# Tuning a nanobody against a Stappia DUF6916 protein

The target is a DUF6916 domain-containing protein from Stappia.

Target sequence: MNDWPALEILTMEDFETRRHRKLHLAAGGETMPLEITEITKMGQSQRNGGAFSVVFRGPSEPVVDQGVHCLEFEGMKPLEIFLVPVGEDDGGRLYEAVFG

Starting nanobody, numbered sequentially rather than by an antibody scheme: QVQLQESGGGLVQAGGSLRLSCAASGTISNEIFVGWYRQAPGKERELVAGIISSGRTYYADSVKGRFTISRDNAKNTVYLQMNSLKPEDTAVYYCAVYLFSPGGGVIVLAYWGQGTQVTVSS

Here is the predicted structure of the unmutated complex.
């Protein structure tokens, strides 16, 4: 299992290069498939490459509350990130993480 | 430190409107998210509406089309416009701000207001 860089140094590339991998949200016995739908530059910050956001799509139900959640990309150690539900589209419920 | 103060709650008849305000004092930097939550007696607190620093907004299904979150950066204030109120909207409403933790890996700092009561009578 590969480790992630520290959260403070993650970049858009860390997510873009893994966009094709299977991804699940896991917490306390629940697992749900997620997929990345957007990776967007947000501007300047101390982070290398600037601030960015990632939008994930999951099932319409259940809805995950905002908070720190565990993401499991295939072949990677778990990544804990703050997610906020931001809406729905035809494919399901949308969640956003911001890295600033 | 951030201090948040809600106002604008009260008693209103069903079908009526209220506008809640959340005024922030202190230094706010590295904001991720600001939102309105509500908690009815005997229920868990739920996110009602929010603004993410990316500019996206969120609304709970139960309030879509009736509630609008907005922000006045000059006044450092977040608003919740609540229209077509129903008795089931009765709750204590809280605002909260989530910030990036200084030097931390995980965003952990959340600041909460004291809450404002909204009561919708039939």
């Amino acid at each position: 299992m590969n480790d992630w860089p520290a959260l403070e140094i993650l970049t858009m590339e860390d997510f873009e290069t893994r966009r094709h991998r299977k991804l699940h949200l896991a917490a306390g016995g629940e697992t749900m498939p997620l997929e990345i739908t957007e990776i967007t530059k947000m501007g300047q910050s101390q982070r290398n490459g600037g601030a960015f956001s990632v939008v994930f799509r999951g099932p319409s139900e259940p809805v995950v509350d905002q908070g720190v959640h565990c993401l499991e990309f295939e072949g990677m150690k778990p990544l804990e990130i703050f997610l906020v539900p931001v809406g729905e589209d035809d494919g399901g419920r949308l969640y956003e993480a911001v890295f600033g | 430190q951030v201090q948040l103060q809600e106002s604008g709650g009260g008693l209103v008849q069903a079908g009526g409107s209220l506008r809640l305000s959340c005024a922030a004092s202190g230094t706010i930097s590295n904001e991720i998210f600001v939102g309105w939550y509500r908690q009815a007696p005997g229920k868990e607190r739920e996110l009602v509406a929010g603004i993410i620093s990316s500019g996206r907004t969120y609304y709970a299904d139960s309030v879509k089309g009736r509630f609008t979150i907005s922000r006045d950066n000059a006044k450092n204030t977040v608003y919740l416009q609540m229209n077509s109120l129903k008795p089931e909207d009765t709750a204590v409403y809280y605002c909260a701000v989530y910030l990036f933790s200084p030097g931390g890996g995980v965003i952990v700092l959340a600041y909460w207001g004291q809450g404002t009561q909204v009561t919708v009578s039939s």

All structures and outcomes here are computed predictions, not laboratory measurements.

## Design 1

Problem: How does the starting nanobody respond to I52N/F100S/G104S/G105R?

Solution: It ranks far worse, with no reliable binding pose, so the start remains the incumbent. I52 in CDR2 had rested against target V84, V86, E96 and V98, while the three CDR3 positions only grazed the target. Polar asparagine probably suits that valine-rich patch poorly, though its effect is not isolated.

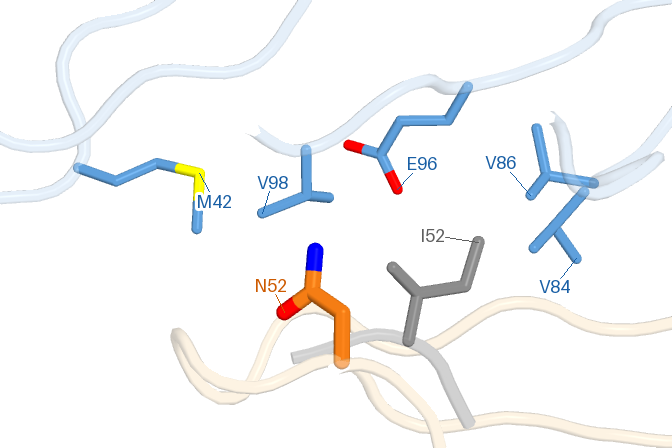
I52N beside target V84, V86, E96 and V98, with the old side chain gray, the new one orange and target residues blue. The close-ups each come from a single predicted structure, whose polar contacts are dashed; the text follows the consensus of the predictions, so the two can differ.

## Design 2

Problem: What follows from Y58K in CDR2 together with Y98L/I107D in CDR3?

Solution: The set is computed to be strongly unfavorable, and its placement becomes uncertain. In the incumbent, Y58 lies against target P85, and Y98 hydrogen-bonds to target Q66 while contacting F82; I107 has no stable partner. Removing two interface rings may explain the drop.

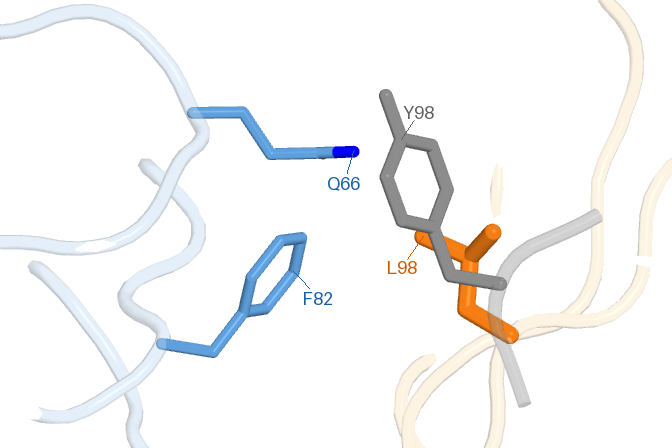
Y98L with target Q66 and F82.

## Design 3

Problem: Where does S53W/Y98W/L109I rank?

Solution: It ranks better and becomes the incumbent. In CDR2, S53 only brushed target M42 and V98, whereas tryptophan covers both and reaches A51 and G100. Binder W98 keeps target F82 and trades its Q66 hydrogen bond for packing, and binder F33 also gains Q66. Position 109 makes no lasting contact. Broader aromatic surfaces may help, but no single substitution can be credited.

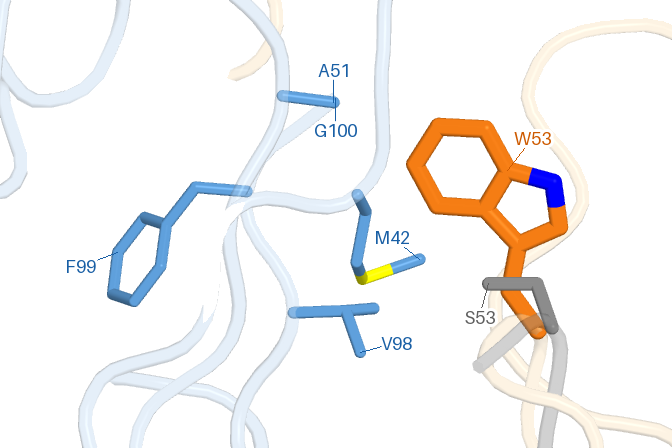
S53W among target M42, A51, V98 and G100.

## Design 4

Problem: What does I52L/V106S do to the new incumbent?

Solution: The pair is computed to be favorable and is carried forward. Leucine keeps position 52 hydrophobic against target V84, E96 and V98. The serine in CDR3 retains target L7 but gives up E80. Elsewhere, binder L47 gains target Q66, and binder D61 loses a salt bridge to target R93. These mixed changes do not clearly explain the gain.

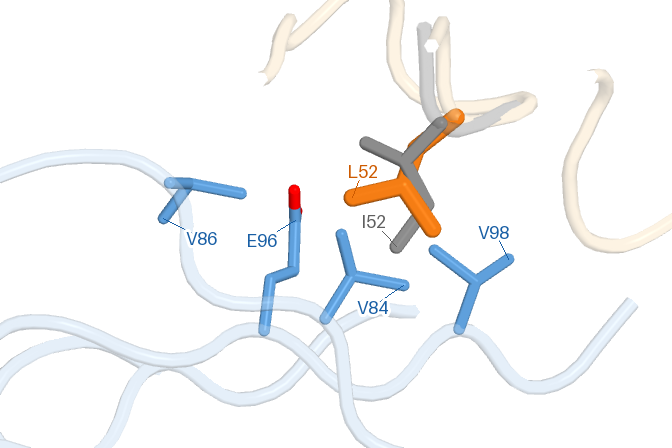
I52L with target V84, V86, E96 and V98.

## Design 5

Problem: How does W98F, a smaller ring in CDR3, fare?

Solution: It ranks worse, so W98 stays. Both rings contact target F82, and the contacts alone do not separate them. Tryptophan's larger face may simply cover the site more fully.

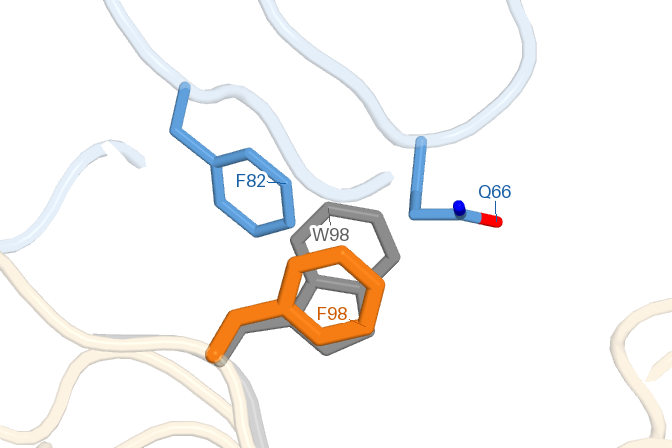
W98F beside target Q66 and F82.

## Design 6

Problem: What happens when S106F puts a ring into CDR3?

Solution: The ranking is about the same, and S106 stays. Phenylalanine keeps target L7 and adds E8, while binder W53 loses target V98. A local gain may be offset elsewhere.

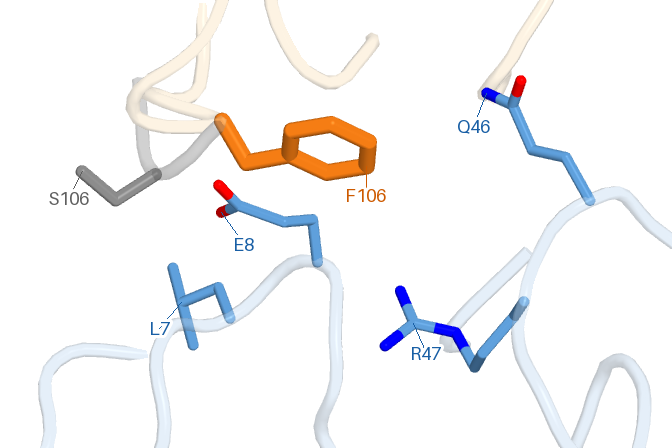
S106F near target L7, E8, Q46 and R47.

## Design 7

Problem: How does F33P/L52Y/F100M/G105S, spanning all three CDRs, compare?

Solution: It ranks far worse and cannot be placed reliably. Binder F33 had contacted target Q66, F82 and V84, L52 the valine patch, and F100 target L7; G105 was peripheral. Proline removes an aromatic face and constrains CDR1, and tyrosine may crowd position 52, but the cause is unresolved.

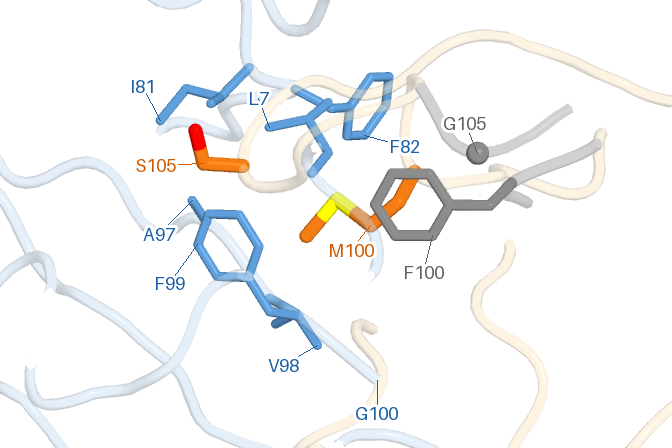
G105S/F100M overlaid on the incumbent's pose, near target L7, F82, V98 and F99.

## Design 8

Problem: What does one added hydroxyl, F100Y, change?

Solution: This design ranks better and takes over as incumbent. The CDR3 ring still meets target L7, now also contacts F82 and F99, and hydrogen-bonds to the F82 backbone. Binder I107 gains target E80. The hydroxyl plausibly anchors the ring without sacrificing its hydrophobic surface.

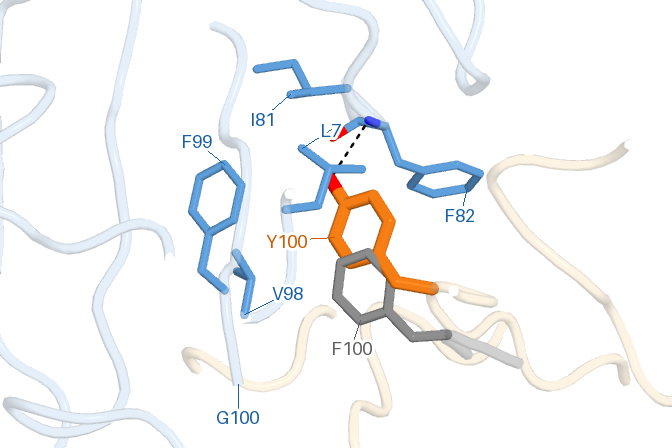
F100Y with target L7, F82 and F99.

## Design 9

Problem: What comes of E31I/V34T in CDR1 with G104T in CDR3?

Solution: The set is computed to be roughly neutral and is not kept. Neither I31 nor T34 holds a target contact, and T104 just grazes target E8. Binder I32 gains target V98 and binder W53 gains A51 and G100, perhaps balancing the loss of target F82 by Y100 and of E80 by I107.

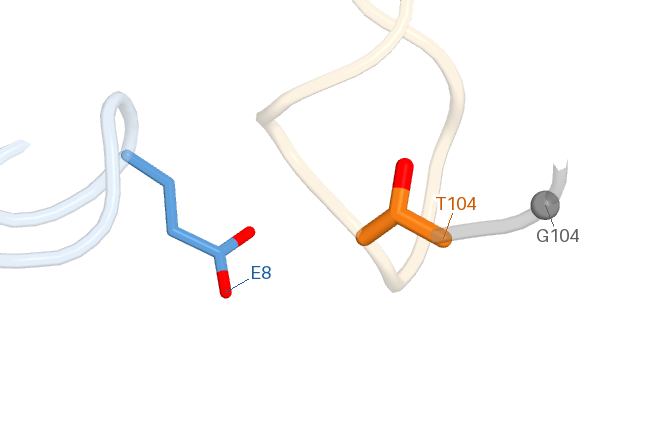
G104T near target E8, with the incumbent overlaid on the new pose.

## Design 10

Problem: How does G104T fare alone?

Solution: It ranks worse and is set aside. Where glycine had no stable partner, threonine skims target E8, but binder Y100 and I107 again lose target F82 and E80, respectively. Replacing flexible glycine may shift the loop, a cost that E31I/V34T appears to offset in design 9.

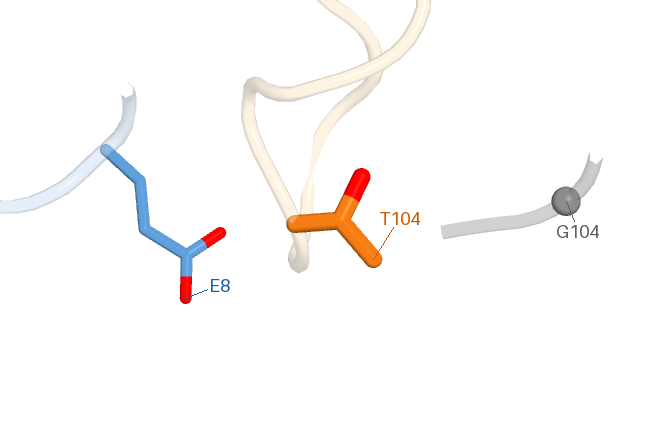
G104T and target E8, with the incumbent superimposed on the new pose.

## Design 11

Problem: What is the effect of F33P/T57P/Y100F/I107V?

Solution: It is computed to be highly unfavorable, leaving no dependable pose. Y100F removes the hydroxyl bonded to the target F82 backbone, and I107V trims a side chain touching target V68 and E80. Prolines replace the well-engaged F33 and the marginal T57 in CDR2. F33P now features in two large drops, though in neither alone.

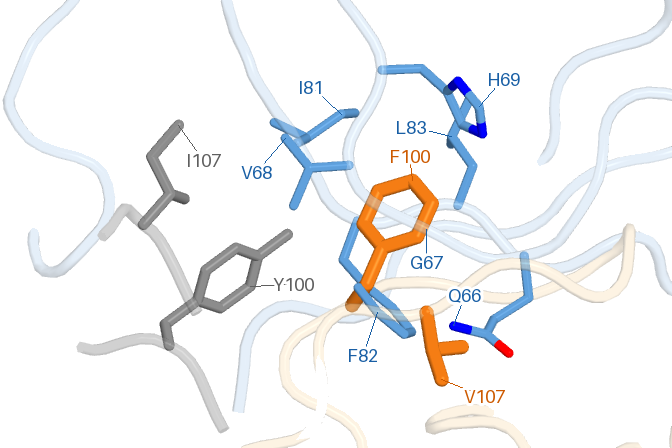
Y100F/I107V overlaid on the incumbent's pose, near target Q66, V68 and F82.

## Design 12

Problem: Where does I32K/R56N/Y100P/I107H land?

Solution: It ranks far worse, and no trustworthy complex emerges. Binder R56 in CDR2 had formed salt bridges with target E38 and E96, which neutral asparagine cannot replace. The set also puts a charge where I32 met target F82, removes the Y100 ring, and alters the residue facing target V68 and E80. Any of these could contribute.

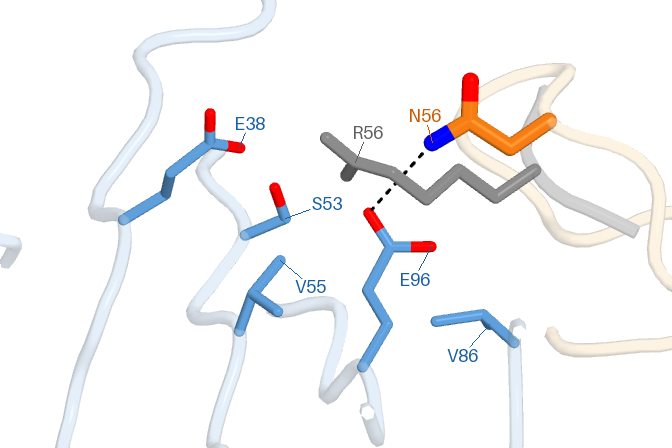
R56N with target E38, V86 and E96.

## Design 13

Problem: How does I32L/F33Y/Y58A compare with the incumbent?

Solution: This design ranks far worse. In CDR1, L32 keeps target F82 and Y33 keeps Q66, F82 and V84. In CDR2, alanine only skims target V84 and P85, where Y58 had rested on P85. Losing that ring against proline is the most visible explanation, although the CDR1 substitutions may matter too.

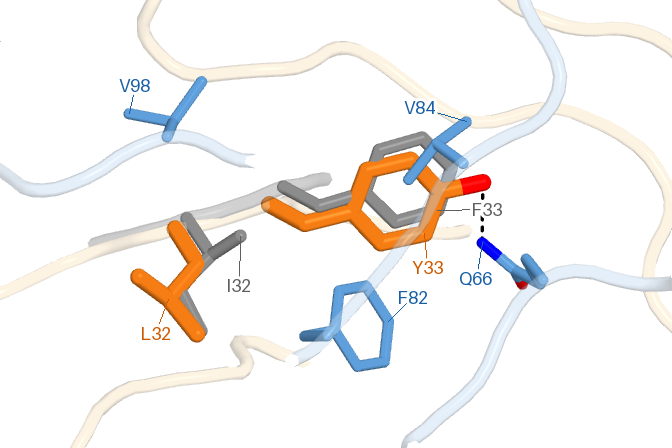
F33Y/I32L beside target Q66, F82, V84 and V98.

## Design 14

Problem: What results from F33L/Y58R/I107V?

Solution: The combination is computed to be unfavorable. Binder L33 keeps target Q66 and F82 but loses V84, and binder L47 loses Q66. R58 retains target P85, adds V84 and hydrogen-bonds to Q66, while V107 keeps the same partners. Arginine's new contacts apparently do not repay the other changes, which include two lost rings.

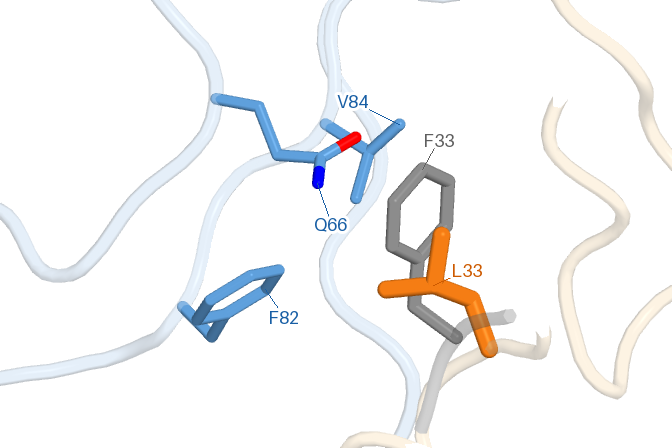
F33L with target Q66, F82 and V84.

## Design 15

Problem: How does E31I/W53S/G104T/A110P rank?

Solution: It ranks better, and all four substitutions enter the incumbent. Serine only brushes target M42 and V98, which W53 had covered, and T104 grazes E8. I31 and P110 have no stable target partners. Binder I32 gains target V98 and binder W98 gains Q66, yet Y100 loses its contacts with target F82 and F99, including the hydrogen bond.

The contacts do not readily explain the improvement. Proline may help shape CDR3, but that is conjecture. A substitution that is unfavorable alone, G104T, can evidently belong to a favorable set.

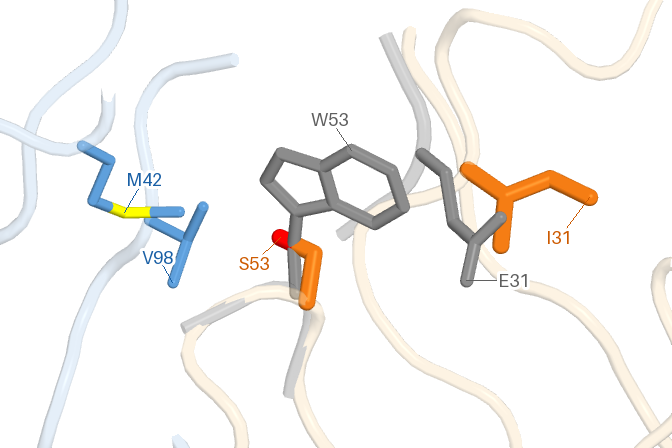
W53S/E31I near target M42 and V98.

## Design 16

Problem: What does V34T/I107K do?

Solution: The rank hardly moves, and the incumbent stands. Position 34 still lacks a target partner, and lysine, like isoleucine, only skims target L7. Binder Y100 regains target F99. Position 107 now seems peripheral enough to tolerate a charge.

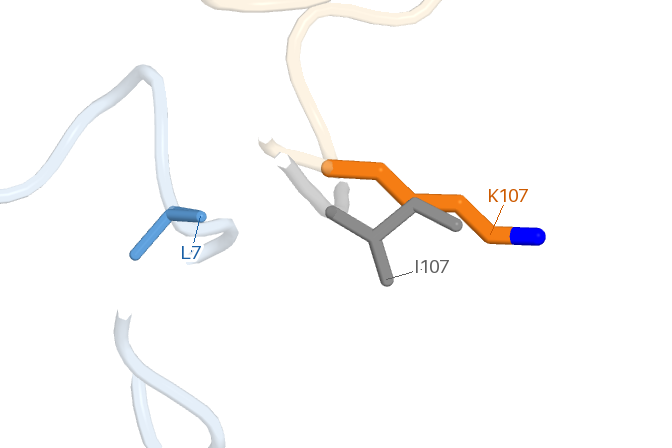
I107K beside target L7.

## Design 17

Problem: How does the binder take L52Y/W98Q/T104R?

Solution: The set is computed to be strongly unfavorable, with no settled pose. L52 had fitted against target V84, E96 and V98, and W98 against Q66 and F82, while T104 was marginal. Tyrosine may be too bulky for the first site, and glutamine lacks an aromatic face for the second, but their effects cannot be separated.

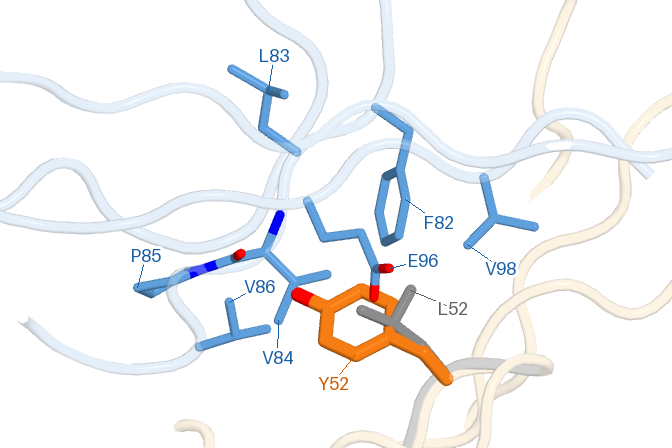
L52Y overlaid on the incumbent's pose, among target V84, V86, E96 and V98.

## Design 18

Problem: What about larger CDR3 side chains, with T104Q/I107W?

Solution: The design ranks about level with the incumbent and is not adopted. Glutamine loses a faint contact with target E8, and tryptophan grazes target L7 just as isoleucine did. Extra bulk seems to offer little where it finds no surface to cover.

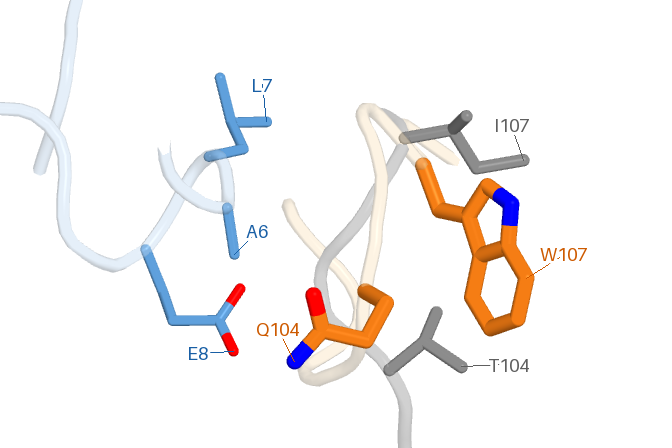
I107W/T104Q near target A6, L7 and E8.

## Design 19

Problem: What happens with R56F in CDR2?

Solution: It ranks worse, so R56 stays. Phenylalanine preserves the contact with target V86 but forfeits the salt bridges to E38 and E96. Binder Y37 gains packing against target Q66 as W98 loses it. This single substitution suggests that the acidic patch rewards positive charge beyond packing alone.

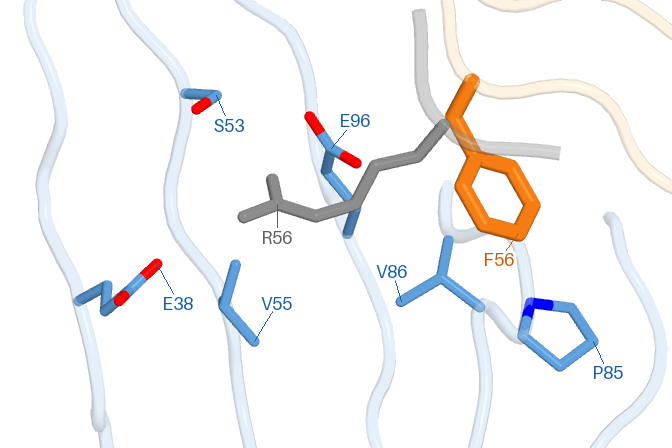
R56F with target E38, V86 and E96.

## What this target wants from a binder

The best design overall is design 15, which ranks far better than the start and has a confidently predicted interface. Its net substitutions are E31I/I52L/Y98W/F100Y/G104T/V106S/L109I/A110P.

Final sequence: QVQLQESGGGLVQAGGSLRLSCAASGTISNIIFVGWYRQAPGKERELVAGILSSGRTYYADSVKGRFTISRDNAKNTVYLQMNSLKPEDTAVYYCAVWLYSPGTGSIVIPYWGQGTQVTVSS

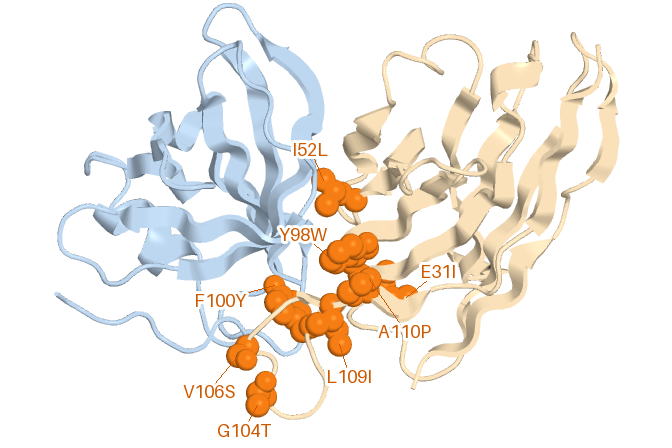
The final complex, with the target pale blue, the binder pale orange and side chains that differ from the start as orange spheres.

The predictions favor hydrophobic and aromatic cover for the target's strands. Binder I32, F33, W98 and V108 gather around target F82, with tryptophan preferred to phenylalanine at 98. An aliphatic residue at 52 suits target V84 and V98, and binder Y58 lies against target P85.

Polar partners complete the modelled interface. Binder R56 pairs with target E38 and E96, and binder S54 hydrogen-bonds to E96. Framework Y37 hydrogen-bonds to target Q66, which binder L47 also contacts. Tyrosine is favored over phenylalanine at 100, where it finally rests on target L7 and hydrogen-bonds to R47 and the V98 backbone.

The predictions disfavor losing the charge at 56. They also caution against proline at 33, asparagine or tyrosine at 52, and removing the rings at 58, 98 or 100, although that evidence comes from combined substitutions. Binder positions 53, 106 and 107 appear more permissive, and added bulk there does not reliably improve predicted binding.